Target, a type VII secretion system EssD-like domain-containing protein from Bacillales: MPKTSVQQQYIDAMDEMGGGGSRIEGPGEVPEKTFADNPFDDTGKLIPNAKYKAGEHQYNYETDQLGRIEKFSTDELKLTARDERLPHDANTPGKVTGDHAGHLAGDRFGGSPEIDNLVSQSSNVNLSKYKKIENQWAAAIKEGKQVKVNVEVKYEGDDLRPSKFIIDYEIDGEFFSKDLLN

Starting nanobody: QVQLVESGGGSVQAGGSLRLSCAASGKILDASIVGWFRQAPGKEREGVAALRVTGGSTYYADSVKGRFTVSLDNAKNTVYLQMNSLKPEDTALYYCAAADIARGRTLSPQSYDYWGQGTQVTVSA

Computed backbone of the complex, before any changes:
């Protein structure tokens, strides 16, 4: 089913508030996020201020007021049941020369191959820094440990390309926090 | 070069409270994470609590969960450790620590770059 008329009305109001090309910097009063069964609008872009689930294991995601992914989380990261890697959409928002379409939840964890789980990442973040963290998660899961993950995606101004990732995770009660500059 | 100075330590009866302060010579907001550690005589230094400067996430050792609260006062450039329901086992030299970049275990001393000289907390039975 398409979005309800209430959700569409809300989205329309946000577009008018965002007129003039700047994000809204009000006194901290941002409209509450709404859950969307389908996070894509009719043009294939992510719905602003939404909560949604994506991927094989239905991990949790949130978008900000510009429709940019700002959070990925799960209380239990799992390995994919698939034998094959899924091809993925290379056309991530804000991509610059040399960037990769980086998974927030990697393919080996059942992450979606679509822009509901992909962001523009520098090659170093994608191939090295983020991958090293994912290797730690996969090893822990294979040892039978519980892995909880919360990734915050940070942006500068209205840029569609992430500036930084804040990666908080817990492996069997041990806490980790890492900054990755993009 | 950031310097950290702890204060607020002292002697207290079991069940009492103390509030430790950690003042920074540079802006504490430039750190990504701040932590409190303690070391009792003859024991290894252990993580007590930590706070992400941006976003405010907090992390607590199981031994202090529910009794201690870490917080940041940005205006005063100061991190606090509120310690309630103190026990003799909490007796230790308490250290404040900070890191410019969060890079691993939040309650591990190896994750931190800058350290204070410590403030003594003594809890009498």
């Amino acid at each position: 089913m398409p979005k309800t008329s209430v959700q569409q009305q809300y989205i329309d109001a946000m577009d008018e508030m965002g007129g003039g090309g700047s994000r809204i910097e009000g006194p901290g009063e941002v409209p509450e996020k709404t859950f969307a069964d389908n996070p894509f609008d009719d043009t294939g872009k992510l719905i602003p201020n939404a909560k949604y689930k994506a991927g094989e294991h239905q991990y949790n995601y949130e978008t900000d007021q510009l429709g940019r992914i700002e959070k990925f989380s799960t209380d239990e990261l799992k390995l994919t049941a698939r034998d094959e890697r899924l091809p993925h959409d290379a056309n991530t928002p804000g991509k610059v020369t040399g960037d990769h379409a980086g998974h927030l939840a990697g393919d080996r964890f059942g992450g979606s191959p679509e822009i509901d789980n992909l962001v523009s990442q520098s090659s170093n973040v994608n191939l090295s820094k983020y991958k090293k963290i994912e290797n730690q998660w996969a090893a822990a899961i294979k040892e039978g440990k519980q892995v909880k993950v919360n990734v915050e995606v940070k942006y500068e101004g209205d840029d569609l390309r992430p500036s930084k990732f804040i990666i908080d995770y817990e492996i069997d009660g041990e806490f980790f926090s890492k900054d990755l500059l993009n | 070069q950031v310097q950290l100075v702890e204060s607020g330590g002292g002697s207290v009866q079991a069940g009492g409270s103390l509030r430790l302060s950690c003042a920074a010579s540079g802006k504490i907001l430039d750190a990504s994470i701040v932590g409190w550690f303690r070391q009792a005589p003859g024991k290894e230094r252990e993580g007590v609590a930590a706070l992400r400067v941006t976003g405010g996430s907090t992390y607590y050792a199981d031994s202090v969960k529910g009794r201690f609260t870490v917080s940041l006062d940005n205006a005063k450039n100061t991190v606090y450790l509120q310690m309630n329901s103190l026990k003799p086992e909490d007796t230790a030299l308490y250290y404040c620590a900070a890191a410019d970049i969060a890079r691993g275990r939040t309650l591990s001393p190896q994750s931190y770059d800058y350290w204070g000289q410590g403030t003594q907390v003594t809890v009498s039975a």

The site lies on the target's β-strands. The nanobody's CDR3 loop pairs backbone to backbone with the target stretch from Phe175 to Asp179, while CDR1 and CDR2 add side-chain contacts. Numbering is sequential along each chain rather than by an antibody scheme; all mutations are in the nanobody, and residues numbered above 125 belong to the target. Every structure and every effect on binding here is computed, not measured.

Problem: Should I expect Arg52→Ser/Ala102→Thr/Leu107→Ile to boost binding? Arg52 in CDR2 forms salt bridges with target Asp168 and Asp179 and hydrogen bonds with Ser177 and the Lys178 backbone. In CDR3, Ala102 rests on Ser177 and Lys178 and hydrogen-bonds to Asp179 through its backbone, while Leu107 grazes Phe175.

Solution: No, expect a steep decline. The mutant cannot be placed reliably on the target. Serine cannot bridge two carboxylates as arginine does, which is a plausible cause, though the other mutations may contribute.

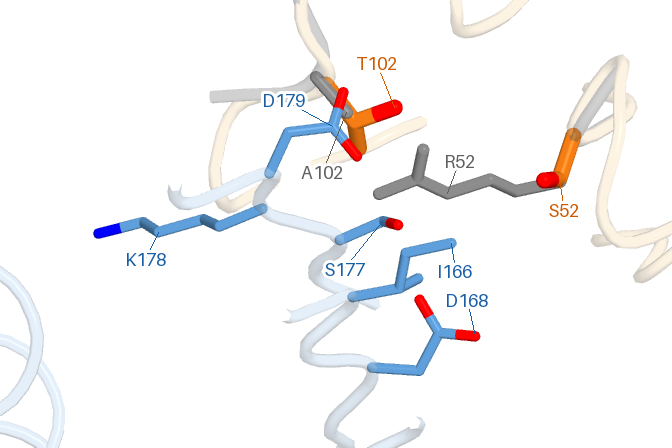
Ala102→Thr and Arg52→Ser overlaid on the earlier pose near target Asp168, Ser177 and Asp179, with old side chains gray, new ones orange and target residues blue. Dashes in these pictures mark polar contacts in a single prediction; the text goes by what most predictions agree on, which may be fewer bonds.

Problem: What verdict would you give Thr54→Glu? This CDR2 threonine has no lasting contact with the target.

Solution: Favourable; predicted binding goes up, and the mutation is kept. Glu54 forms salt bridges with target Lys154 and Lys164 and packs against Lys154 and Ile166. The pose shifts, and Arg52 also meets Ile166. A long acidic side chain probably suits this pair of positive charges.

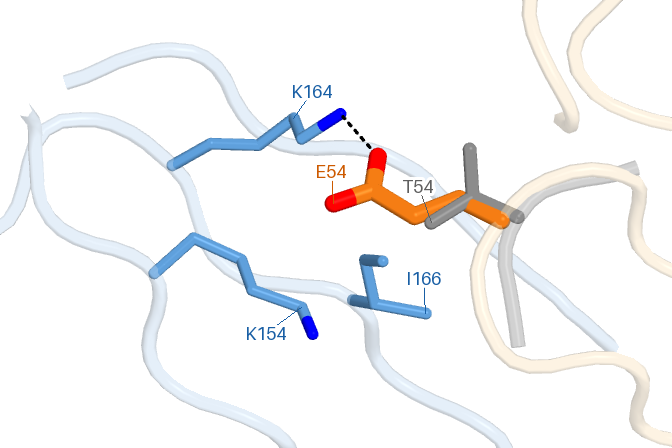
Thr54→Glu with target Lys154, Lys164 and Ile166.

Problem: Quick check on Asp100→Pro/Thr106→Val: gain, loss, or wash? In CDR3, Asp100 makes no stable target contact, while Thr106 pairs with the Phe175 backbone and lies against Phe175, Phe176 and Ser177.

Solution: A predicted gain, and both mutations carry forward. The pose shifts, Pro100 brushes Asp179, and Val106 retains threonine's contacts, so the contacts explain little. Valine may suit the aromatic surroundings, or proline may stiffen the loop while removing a negative charge near Asp179.

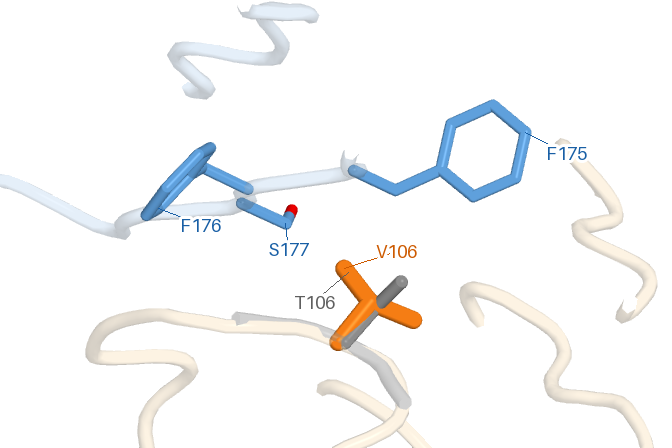
Thr106→Val with target Phe175, Phe176 and Ser177.

Problem: Is Ile101→Leu/Arg103→Trp/Gly104→Tyr an upgrade over the best design so far? Ile101 skims target Asp179, and both Arg103 and Gly104 make backbone hydrogen bonds with Ser177.

Solution: No, it is a large predicted downgrade. The pose moves and Leu101 packs against Asp179 and Leu181, but Trp103 and Tyr104 lose the Ser177 bonds. Ala102 also loses its packing and its pairing with the Asp179 backbone. The added bulk seems to pry CDR3 off the target strand.

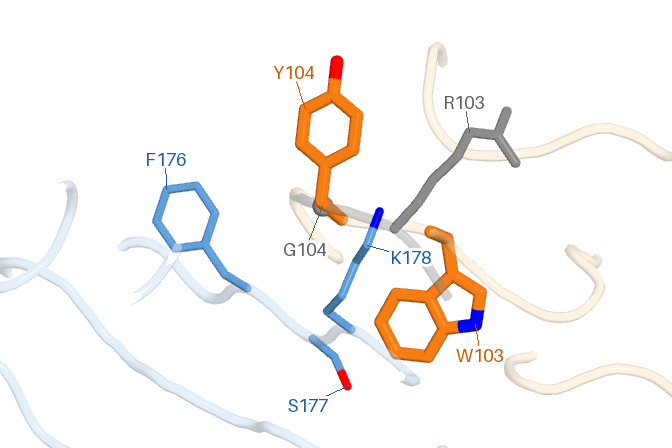
Arg103→Trp and Gly104→Tyr with target Phe176, Ser177 and Lys178.

Problem: Does Arg105→Gly leave binding unchanged? This CDR3 arginine lies against target Glu174 and Phe176 and forms a salt bridge with Glu174.

Solution: No, predicted binding goes down. Gly105 only grazes Phe175 and Phe176. Arginine likely serves twice here, covering the aromatic ring and pairing with the acid, and glycine can do neither.

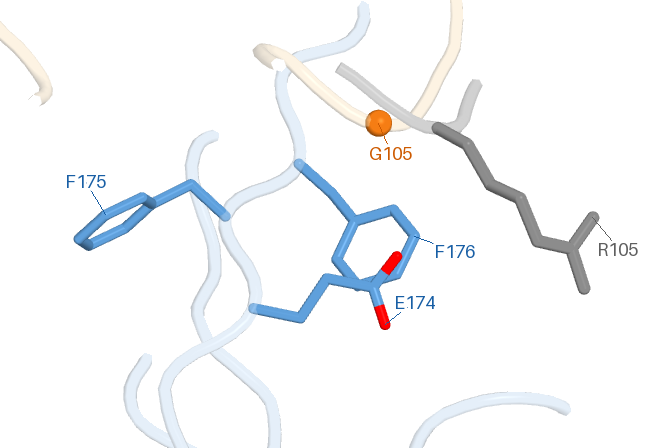
Arg105→Gly with target Glu174, Phe175 and Phe176.

Problem: Should I expect Glu54→Leu/Ser57→Gly to boost binding? Glu54 bridges target Lys154 and Lys164 and packs on Lys154 and Ile166; Ser57 in CDR2 lightly touches Glu152 and Asp168.

Solution: No, expect a decline. The pose shifts and neither new residue holds a target contact. Leucine's inability to pair with the lysines is the likelier cause.

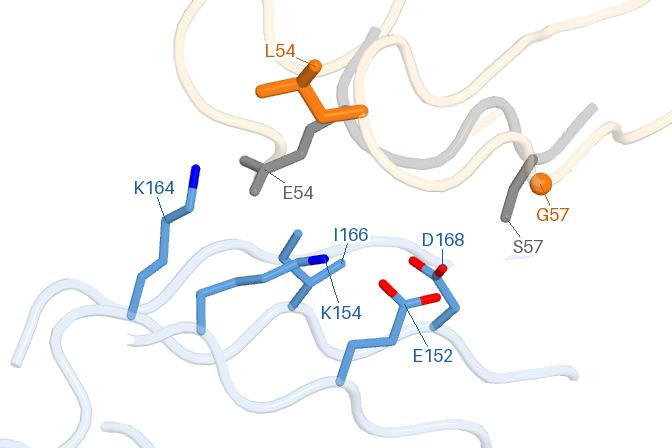
Glu54→Leu and Ser57→Gly with target Glu152, Lys154, Lys164 and Asp168.

Problem: What verdict would you give Gly55→Leu/Ser57→Thr/Ala99→Val? Gly55 in CDR2 and Ala99 in CDR3 make no lasting target contact, and Ser57 brushes Glu152 and Asp168.

Solution: Favourable; computed binding goes up, and all three are kept. Leu55 settles against Glu152 and Ile166, Thr57 grazes Asp168, and Val99 stays off the target. Glu54 stops packing on Lys154 but keeps both salt bridges. Leucine covering the nonpolar Ile166 is a plausible source of the gain, though it is not tested alone.

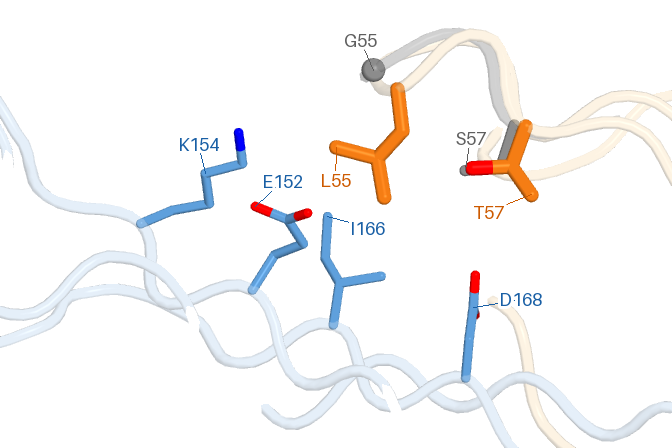
Gly55→Leu and Ser57→Thr with target Glu152, Ile166 and Asp168.

Problem: Glu54→Ile/Thr57→Ser/Ala102→Ile: gain, loss, or wash? Glu54 bridges the two target lysines, Thr57 skims Asp168, and Ala102 sits on Ser177 and Lys178 with its backbone bonded to Asp179.

Solution: A large predicted loss. The nanobody adopts a different pose, with Ile54 against Lys164 and Asp179 through Leu181, Ser57 out of contact, and Ile102 packing and pairing with Ser177. Losing the salt bridges while enlarging position 102 may undo the original alignment.

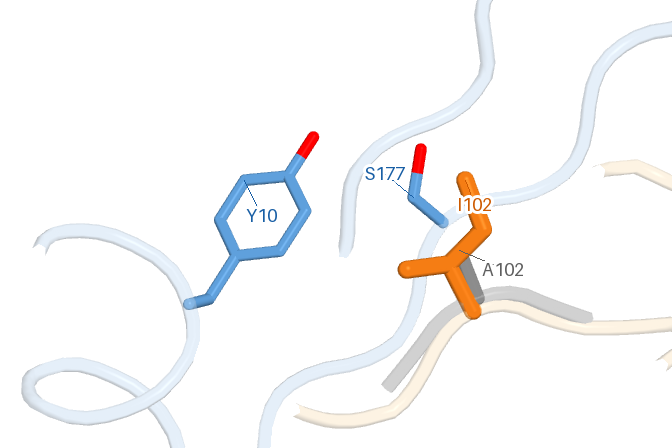
Ala102→Ile with target Tyr10 and Ser177, the earlier nanobody overlaid on the new pose.

Problem: Is Tyr59→Glu an upgrade over the best design so far? This CDR2 tyrosine hydrogen-bonds to target Asp168 and rests against Phe175.

Solution: No, it is a major predicted downgrade, and no dependable pose emerges. Glutamate gives up both the ring and the hydrogen-bond donor, and would probably repel Asp168.

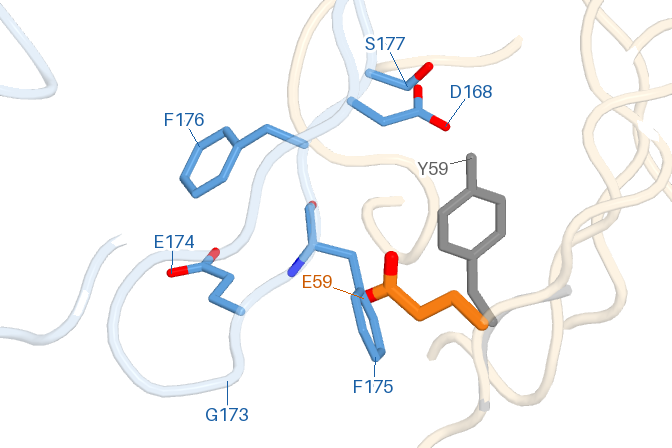
Tyr59→Glu overlaid on the earlier pose near target Asp168 and Phe175.

Problem: Does Glu54→Asp/Leu55→Ile/Tyr59→Gln leave binding unchanged? Glu54 bridges target Lys154 and Lys164, Leu55 covers Glu152 and Ile166, and Tyr59 engages Asp168 and Phe175.

Solution: No, modelled binding goes down. Ile55 keeps leucine's contacts, but Asp54 bridges only Lys164 and sits near the like-charged Asp179, while Arg52 comes close to the positive Lys164. Gln59 retains Phe175 but loses the Asp168 bond. Aspartate appears too short to serve both lysines.

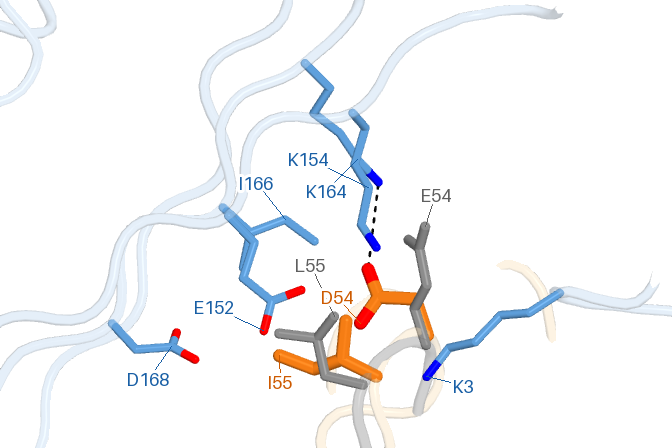
Leu55→Ile and Glu54→Asp with target Glu152, Lys154, Lys164 and Ile166.

Problem: Should I expect Arg52→Gln/Tyr59→His to boost binding? Arg52 bridges target Asp168 and Asp179, bonds to Ser177 and packs on Ile166; Tyr59 bonds to Asp168 and leans on Phe175.

Solution: No, expect a decline. Gln52 only brushes arginine's partners, and His59 keeps just the Phe175 contact. Glu54 gains packing on Lys154 and Ile166, but that probably cannot make up for leaving both target aspartates without these polar partners.

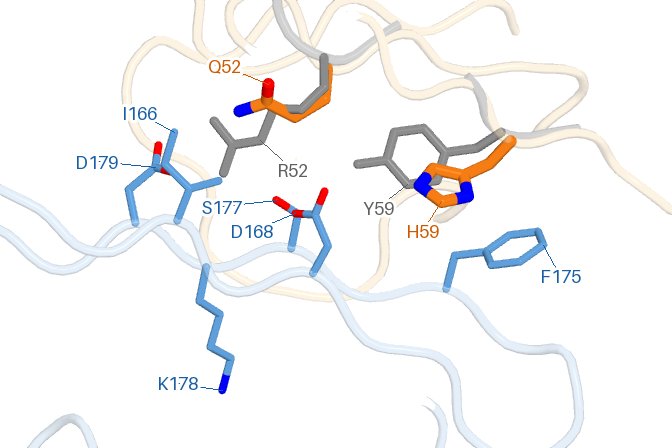
Arg52→Gln and Tyr59→His with target Asp168, Phe175, Ser177 and Asp179.

Problem: What verdict would you give Leu55→Glu/Leu107→Lys? Leu55 packs against target Glu152 and Ile166, and Leu107 now packs against Phe175.

Solution: Unfavourable; predicted binding goes down. Glu55 packs on Lys154 and Ile166 and bridges Lys154, but it lies near the negative Glu152, and Glu54 loses its Lys164 bridge. Lys107 scarcely reaches Phe175. Both sites seem better served by a nonpolar side chain.

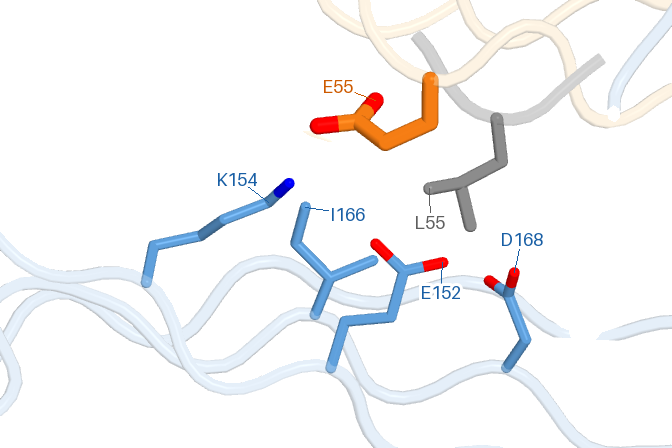
Leu55→Glu with target Glu152, Lys154 and Ile166.

Problem: Quick check on Ser32→Ile/Glu54→Leu: gain, loss, or wash? Ser32 in CDR1 hydrogen-bonds to target Asp179, and Glu54 bridges Lys154 and Lys164.

Solution: A predicted loss. The pose shifts and neither replacement stays in contact. Nonpolar side chains presumably offer these charged target residues little in exchange for the lost bonds.

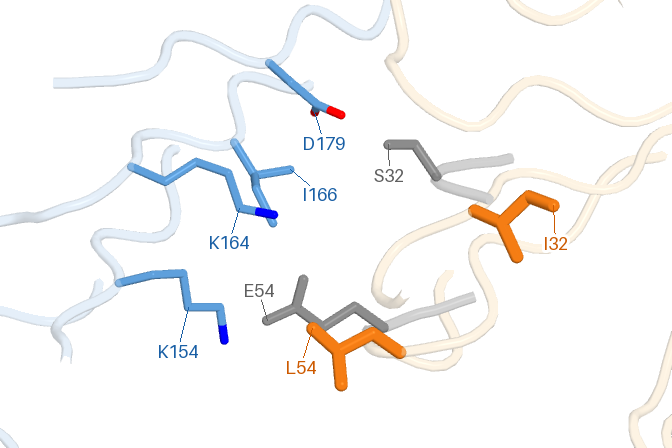
Glu54→Leu and Ser32→Ile with target Lys154, Lys164 and Asp179.

Problem: Is Leu55→Tyr/Val106→Ile an upgrade over the best design so far? Leu55 covers target Glu152 and Ile166, while Val106 pairs with the Phe175 backbone and packs along Phe175 to Ser177.

Solution: No, it is a steep predicted downgrade. Both replacements keep those contacts and Tyr55 adds a hydrogen bond to Lys154, although Glu54 loses its Lys164 bridge. Crowding is possible, but the contacts do not account for so large a drop.

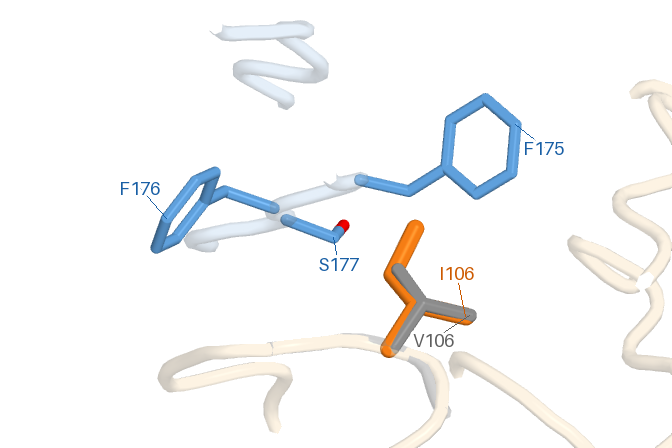
Val106→Ile with target Phe175, Phe176 and Ser177, the earlier nanobody overlaid on the new pose.

Problem: Does Ser32→Gly/Gly104→Phe/Arg105→His leave binding unchanged? Ser32 bonds to target Asp179, Gly104 pairs with the Ser177 backbone, and Arg105 engages Glu174 and Phe176.

Solution: No, computed binding falls sharply. Gly32 loses its contact, and His105 keeps Phe176 but not Glu174. Phe104 preserves the backbone bond, so a ring there need not break the pairing. The lost polar contacts likely contribute.

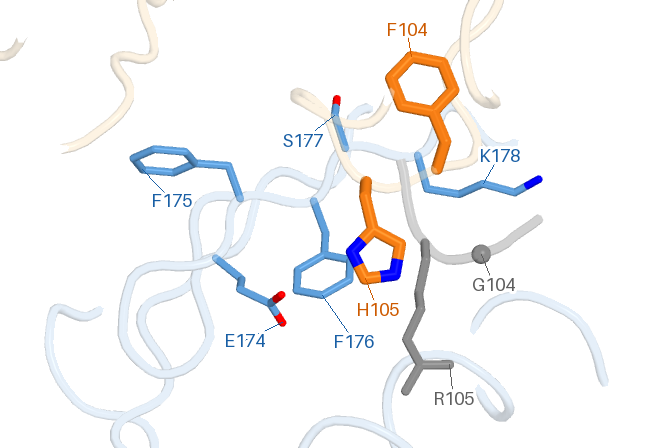
Arg105→His and Gly104→Phe with target Glu174, Phe176 and Ser177.

Problem: Should I expect Leu55→Glu/Ala102→Val to boost binding? Leu55 lies on target Glu152 and Ile166; Ala102 fits against Ser177 and Lys178 and bonds to Asp179.

Solution: No, expect a steep decline. Glu55 again bridges Lys154 beside Glu152, and Glu54 again loses Lys164. Val102 keeps Ser177 and the pairing with the Asp179 backbone but loses Lys178, and Arg103 loses its Ser177 bond. The drop exceeds that of the earlier Glu55 mutant, suggesting that valine disturbs the strand pairing.

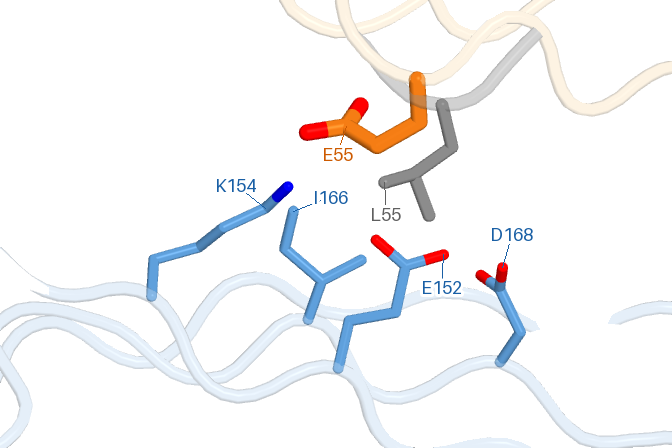
Leu55→Glu with target Glu152, Lys154, Ile166 and Asp168.

Problem: What verdict would you give Leu55→Phe/Ala102→Ile? Leu55 contacts target Glu152 and Ile166, and Ala102 contacts Ser177, Lys178 and Asp179.

Solution: Unfavourable; predicted binding drops greatly. Phe55 keeps Ile166 but trades Glu152 for Lys154. Ile102, like valine, loses Lys178, and Arg103 again loses its Ser177 bond. The repeated pattern suggests there is little room for a branched side chain at 102.

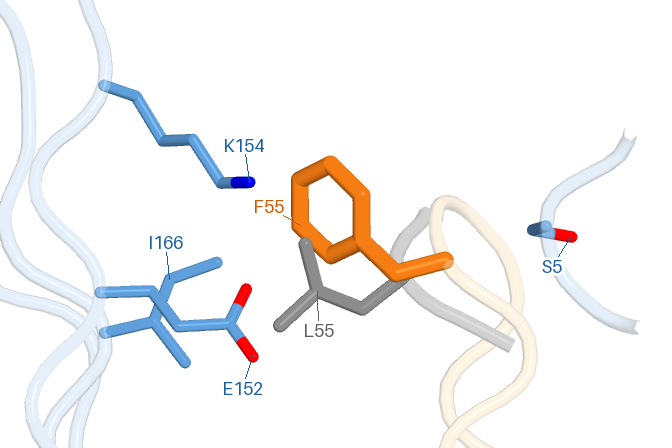
Leu55→Phe with target Glu152, Lys154 and Ile166, the earlier nanobody overlaid on the new pose.

The best design overall carries Thr54→Glu/Gly55→Leu/Ser57→Thr/Ala99→Val/Asp100→Pro/Thr106→Val. It is predicted to bind far better than the starting nanobody, with a confidently modelled interface.

Final nanobody: QVQLVESGGGSVQAGGSLRLSCAASGKILDASIVGWFRQAPGKEREGVAALRVELGTTYYADSVKGRFTVSLDNAKNTVYLQMNSLKPEDTALYYCAAVPIARGRVLSPQSYDYWGQGTQVTVSA

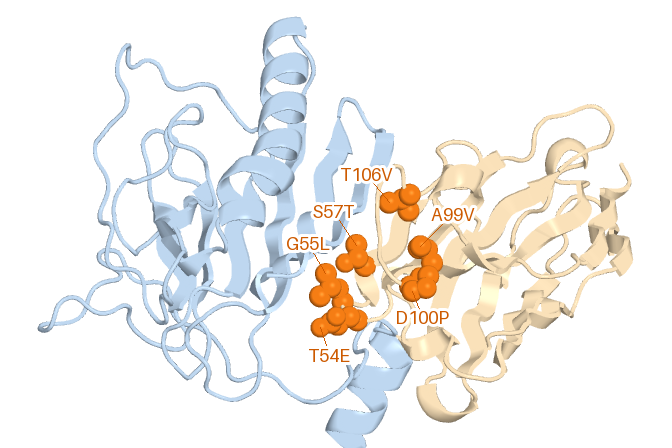
The final complex, with the target pale blue, the nanobody pale orange and the side chains that differ from the start as orange spheres.

The predictions favour a CDR3 that pairs with the target's Phe175 to Asp179 strand through the backbone of positions 102 to 104 and 106. Position 102 does best as a small alanine, with valine at 106 and leucine at 107 against Phe175.

Around that strand, they favour matched polar partners: Arg52 between Asp168 and Asp179, a long acidic Glu54 between Lys154 and Lys164, Arg105 at Glu174 and Phe176, Tyr59 for both Asp168 and Phe175, and Ser32 for Asp179. A medium-sized nonpolar Leu55 covers Ile166. The evidence is firmest at 54, 59 and 105, each of which is also mutated alone.

They disfavour branched side chains at 102, paired aromatics at 103 and 104, an acid at 59, an acid or aromatic at 55, and shorter or uncharged replacements for the salt-bridging residues.